The target is an Activator of Hsp90 ATPase homologue 1/2-like C-terminal domain-containing protein: MSTQPGETETGSIEISRVINAPAERIYNAFLDADALGKFSPPAGYTATYDHVEPEIGGTYHGTFTALETKESHSFGGEYVELMPHKRIVQSDQFETDTPEMQSVMTVTITLEEVEDSTTVTVRQEGIPKPIPEEDAATGWGMSLENLARLVEFPEAE

The starting design is a 94-residue minibinder: HEEEEEEEEEEEVRAALSFFSSLLIRLVFAAIFNPNNKTVLDKAFEYLIKIYESLERLLDSVENPEIREEIRSFMFRVLRSLAYVQEKKEELEQ

The site combines a hydrophobic patch (target Phe94, Met101, Pro130 and Ile131) with acidic residues (target Glu100, Glu134 and Asp135). Binder helices 1 and 3 lie against it. All structures here are predicted, and every binding outcome is computed from them rather than measured.

## Candidate 1

Is binding lost with Ser73Gln + Lys88Ala? On binder helix 3, Ser73 grazes target Glu134 and Lys88 forms a salt bridge with target Glu100.

Result: Yes, predicted binding declines. Neither new residue holds a contact. The lost bridge is the likely cause, though the replacements are not tested separately.

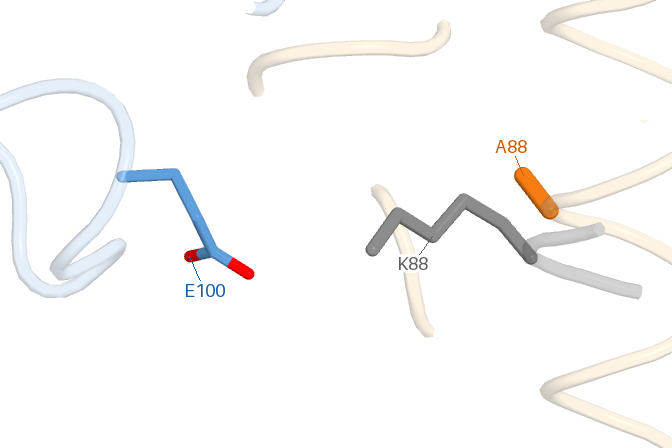
Lys88Ala beside target Glu100, with the old side chain gray, the new one orange and target residues blue. Throughout, dashed lines are the polar contacts of just the one model drawn; some don't hold up in repeat predictions, and the text doesn't count them.

## Candidate 2

Can you say whether Leu24Phe + Arg80Pro raises binding? Binder Leu24 (helix 1) and Arg80 (helix 3) lightly touch target Asp135 and Glu134, respectively.

Result: It doesn't; it sharply lowers predicted binding. No reliable complex emerges, perhaps because proline disrupts helix 3, though phenylalanine may contribute.

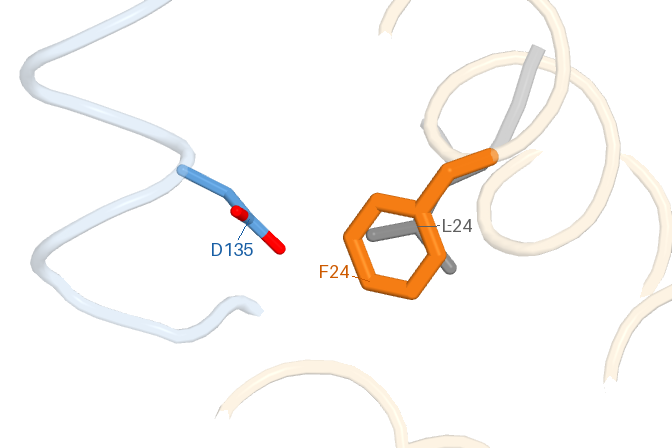
Leu24Phe beside target Asp135.

## Candidate 3

Is there any binding benefit from Arg77Asn? Binder Arg77, on helix 3, forms salt bridges with target Glu134 and Asp135.

Result: None. It's a predicted liability. Asparagine hydrogen-bonds to target Glu134 but, being neutral, probably leaves the acidic pair short of a countercharge.

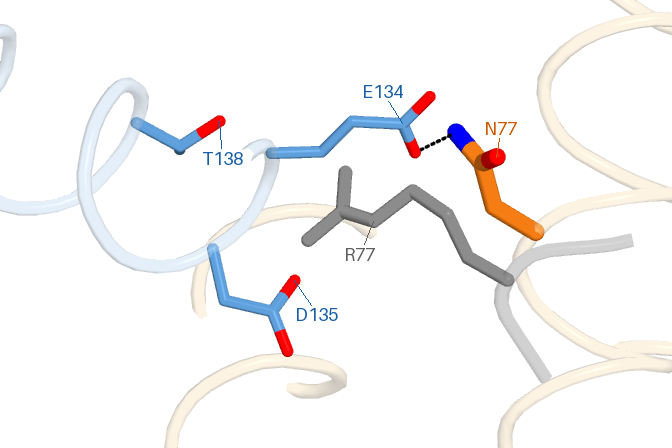
Arg77Asn with target Glu134, Asp135 and Thr138.

## Candidate 4

True or false: Lys88Arg, at the binder's salt bridge to target Glu100, strengthens binding?

Result: False; modelled binding gets weaker. The bridge disappears, although binder Asn34 gains a hydrogen bond to target Glu71. Side-chain shape apparently matters here as well as charge.

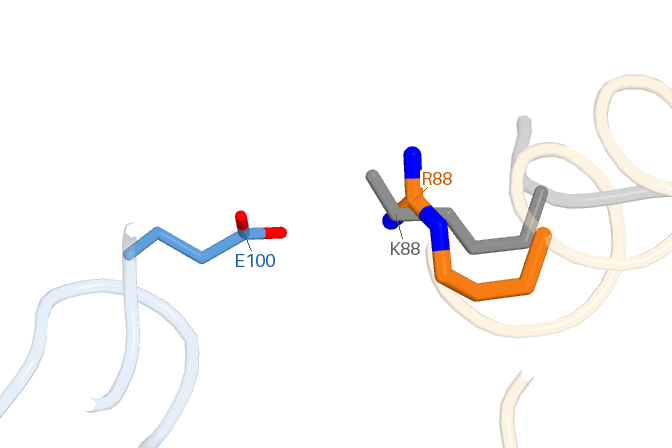
Lys88Arg beside target Glu100.

## Candidate 5

What is the net effect of Phe33Tyr? Binder Phe33, on helix 1, nestles among target His73, Phe94, Thr96 and Met101.

Result: A large net loss in predicted binding. The binder cannot be placed with confidence. This largely nonpolar pocket may have no room or partner for the added hydroxyl.

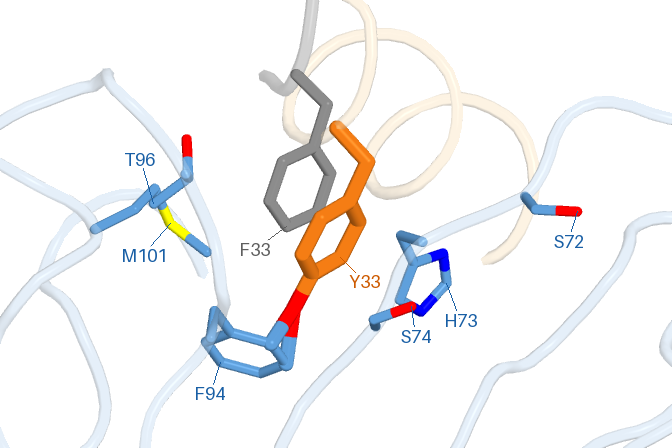
Phe33Tyr among target His73, Phe94, Thr96 and Met101.

## Candidate 6

Is binding lost with Ser22Trp? Binder Ser22, on helix 1, just reaches target Ala43 and Met142.

Result: Yes, computed binding declines. Tryptophan rests on target Ala43 and hydrogen-bonds to its backbone, while binder Arg26 loses its own bond there and its packing against target Gly44 and Tyr45. The bulky ring seems to displace a useful neighbor.

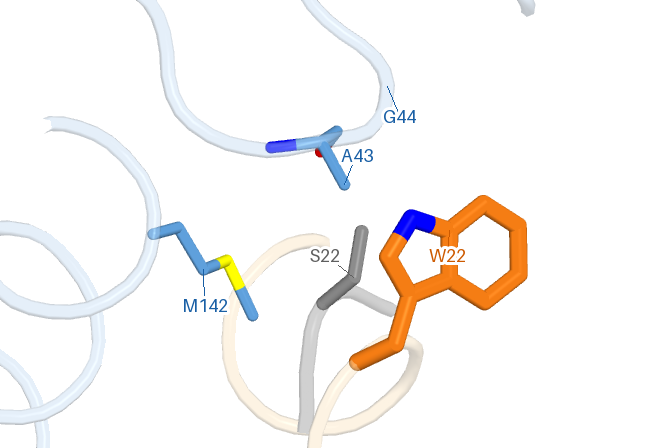
Ser22Trp with target Ala43, Gly44 and Met142.

## Candidate 7

Can you say whether Pro35Glu raises binding? Binder Pro35, in the loop after helix 1, brushes target Thr98.

Result: It doesn't; predicted binding falls steeply. No dependable complex is available to explain this. Losing proline's rigidity or placing an acid near target Glu100 could be responsible.

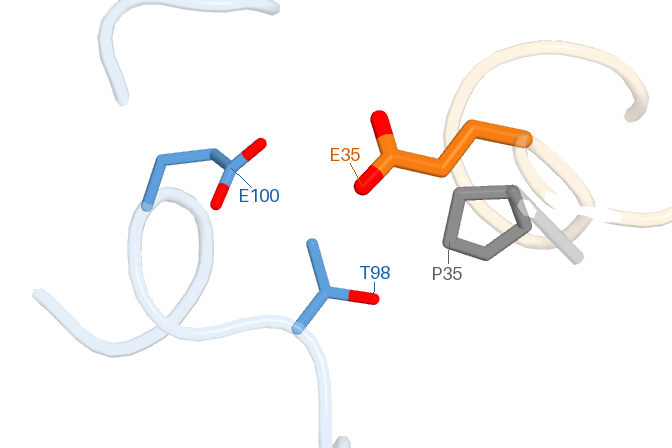
Pro35Glu with target Thr98 and Glu100.

## Candidate 8

Is there any binding benefit from Arg77Ile + Arg80Ala? Binder Arg77 pairs with target Glu134 and Asp135, while Arg80 skims the former.

Result: None. It's a severe predicted liability. The binder's placement becomes uncertain, plausibly because two positive charges facing an acidic surface vanish together.

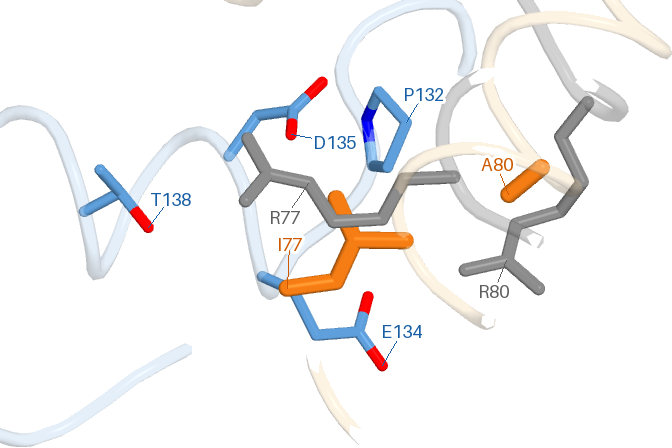
Arg77Ile + Arg80Ala with target Pro132, Glu134, Asp135 and Thr138.

## Candidate 9

True or false: Ile32Ala strengthens binding? Binder Ile32, on helix 1, lies against target Met101 and Pro130, and its backbone hydrogen-bonds to target Thr98.

Result: True, predicted binding improves greatly, making this the best design so far. Alanine keeps the packing but loses the hydrogen bond. Binder Ile25 trades target Asp135 for Pro42 and Met142, binder Phe29 gains target Tyr45, and binder Arg26 releases target Ala43 and Gly44. A smaller side chain may let the helix settle more comfortably.

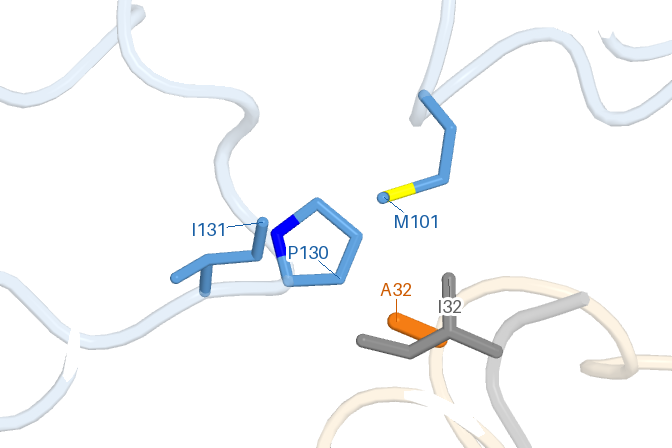
Ile32Ala with target Met101, Pro130 and Ile131.

## Candidate 10

What is the net effect of adding Ser22Gly to the best design so far? Binder Ser22 now rests against target Ala43.

Result: Essentially no net effect is predicted, and serine stays. Glycine only grazes target Ala43 and Met142, suggesting that serine's contact adds little.

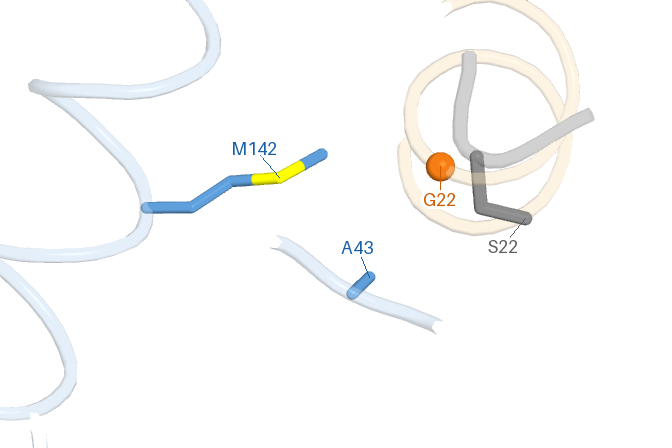
Ser22Gly with target Ala43 and Met142.

## Candidate 11

Is binding lost with Glu63Lys? Glu63 sits in a binder loop without lasting target contact.

Result: No, predicted binding is preserved, but the replacement is not kept. Lysine also finds no partner, so the charge reversal is probably too distant to matter.

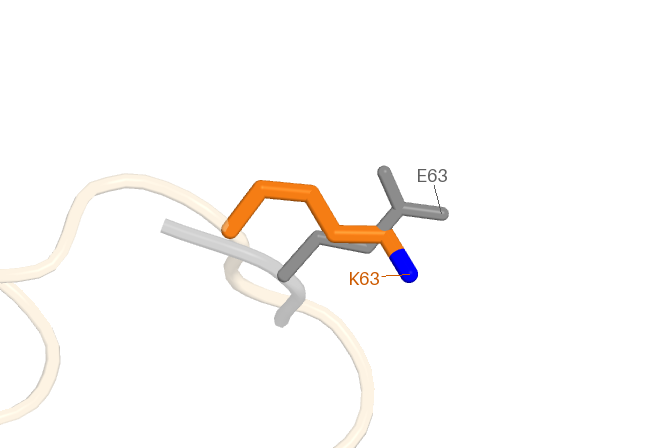
Glu63Lys, with no target residue near enough to draw.

## Candidate 12

Can you say whether Ser21Lys + Phe29Met raises binding? On binder helix 1, Ser21 brushes target Thr138 and Met142, while Phe29 presses against target Tyr45, His73 and Ile131.

Result: It does in the prediction, and both replacements are kept. Binder Lys21 scarcely reaches target Thr138, while Met29 fits against target Phe94 and Ile131. Binder Ile25 shifts back to target Asp135, and binder Arg26 recovers target Ala43 and Gly44. Flexible methionine may suit the patch, but neither replacement can be credited alone.

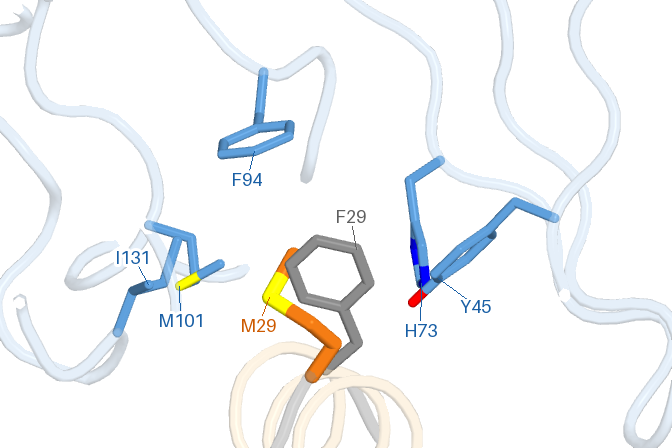
Phe29Met among target Tyr45, His73, Phe94, Met101 and Ile131.

## Candidate 13

Is there any binding benefit from Val28Phe + Pro35His? Binder Val28, on helix 1, contacts target Pro132, and binder Pro35 now leans on target Thr98.

Result: None. It's a modelled liability. Phenylalanine contacts target Pro130 and Ile131 instead, and histidine hydrogen-bonds to target Thr98. Binder Phe33 and Arg77 lose hydrogen bonds to target Thr98 and Thr138, respectively. Other contacts form, however, so the cause is unclear.

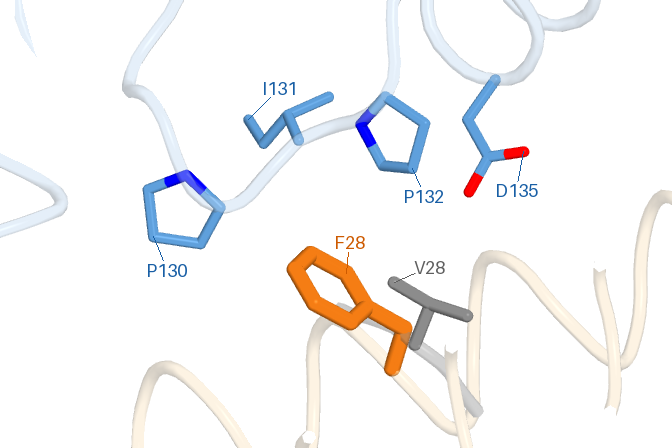
Val28Phe with target Pro130, Ile131, Pro132 and Asp135.

## Candidate 14

True or false: Leu24Lys strengthens binding? Binder Leu24 makes only glancing contact with target Asp135.

Result: True, computed binding improves, and the replacement carries forward. Lysine lies against target Asp135 and forms a salt bridge, while binder Arg77 gives up that bridge and its hydrogen bond to target Thr138. Position 24 may be better placed to balance this acid.

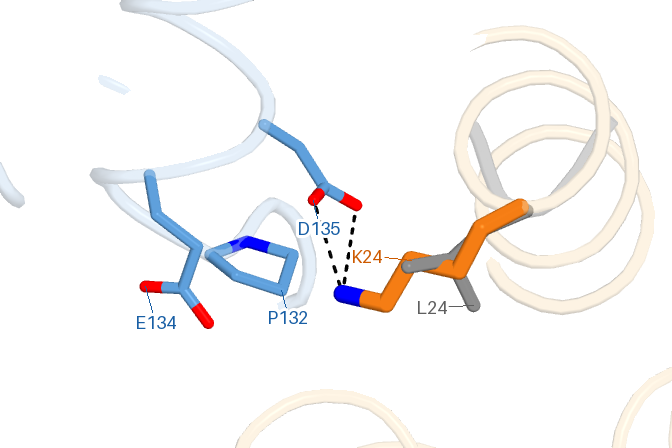
Leu24Lys with target Pro132, Glu134 and Asp135.

## Candidate 15

What is the net effect of Ile25Tyr + Val40Lys? Binder Ile25 (helix 1) sits against target Asp135 and Thr138, while binder Val40 (helix 2) has no stable target contact.

Result: Essentially no net effect is predicted, so neither is kept. Tyrosine spreads across target Pro42, Tyr45, Asp135, Gly139 and Met142, and lysine forms a salt bridge with target Glu71. Packing lost by binder Lys24 and Met29 may offset these gains.

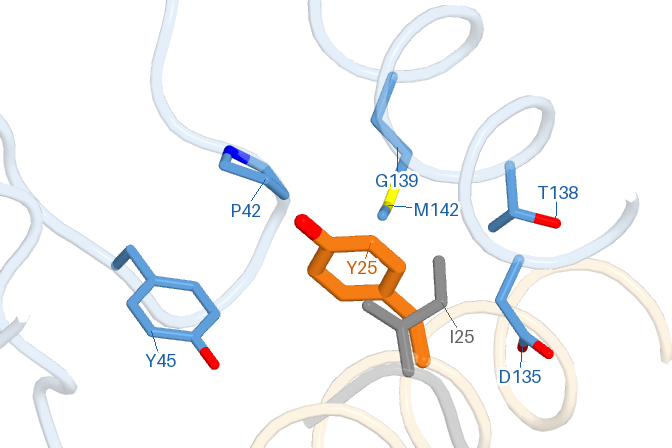
Ile25Tyr among target Pro42, Tyr45, Asp135, Thr138, Gly139 and Met142.

## Candidate 16

Is binding lost with Ile25Tyr + Arg77Asn? Binder Ile25 contacts target Asp135 and Thr138, and binder Arg77 now simply rests against target Glu134.

Result: No, predicted binding is preserved, though neither replacement is adopted. Tyrosine makes the same trade as before, and asparagine still touches target Glu134. Unlike in candidate 3, removing Arg77 seems tolerable, perhaps because binder Lys24 now supplies the countercharge.

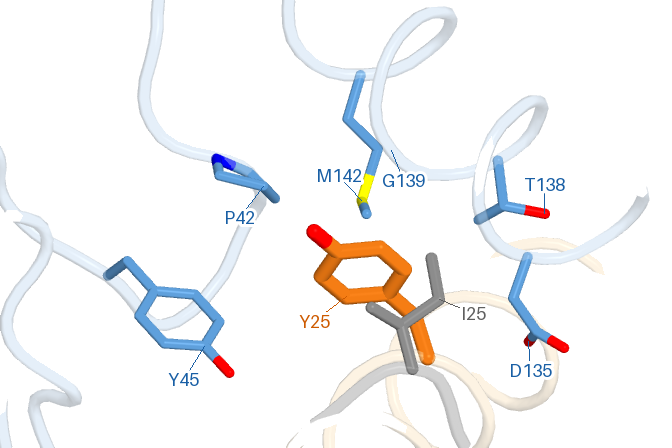
Ile25Tyr in this pairing, with target Pro42, Tyr45, Asp135 and Met142.

## What the target wants

The best design overall carries Ser21Lys + Leu24Lys + Phe29Met + Ile32Ala and is predicted to bind far better than the start: HEEEEEEEEEEEVRAALSFFKSLKIRLVMAAAFNPNNKTVLDKAFEYLIKIYESLERLLDSVENPEIREEIRSFMFRVLRSLAYVQEKKEELEQ

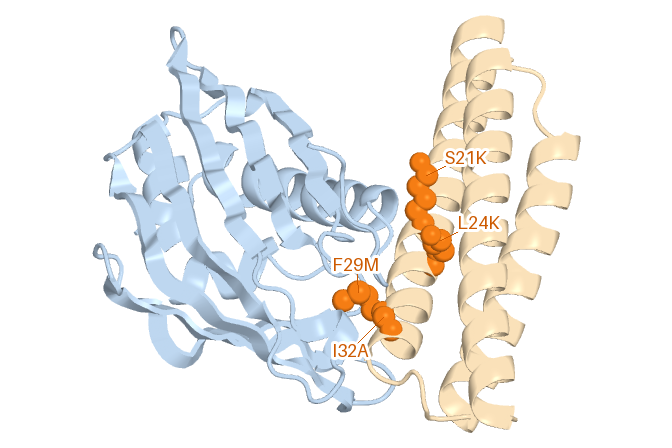
The final complex, with the target pale blue, the binder pale orange and side chains that differ from the start as orange spheres.

The predictions favor an interface carried by binder helix 1. Facing the hydrophobic patch, they favor phenylalanine at 33, a small alanine at 32 and methionine at 29, the last tested only alongside Lys21. Binder Ile25, Val28 and Tyr84 add packing, and binder Arg26 holds the backbone of target Ala43.

Facing the acids, they favor lysine at binder position 24 for target Asp135 and lysine, rather than arginine, at 88 for target Glu100. Binder Arg77 seems to matter most when Lys24 is absent.

They disfavor tyrosine at binder position 33, tryptophan at 22, glutamate in place of Pro35, and leaving the target's acidic pair without a positive partner. Proline within helix 3 and extra bulk at 28 are also suspect, though each appears only in a double replacement.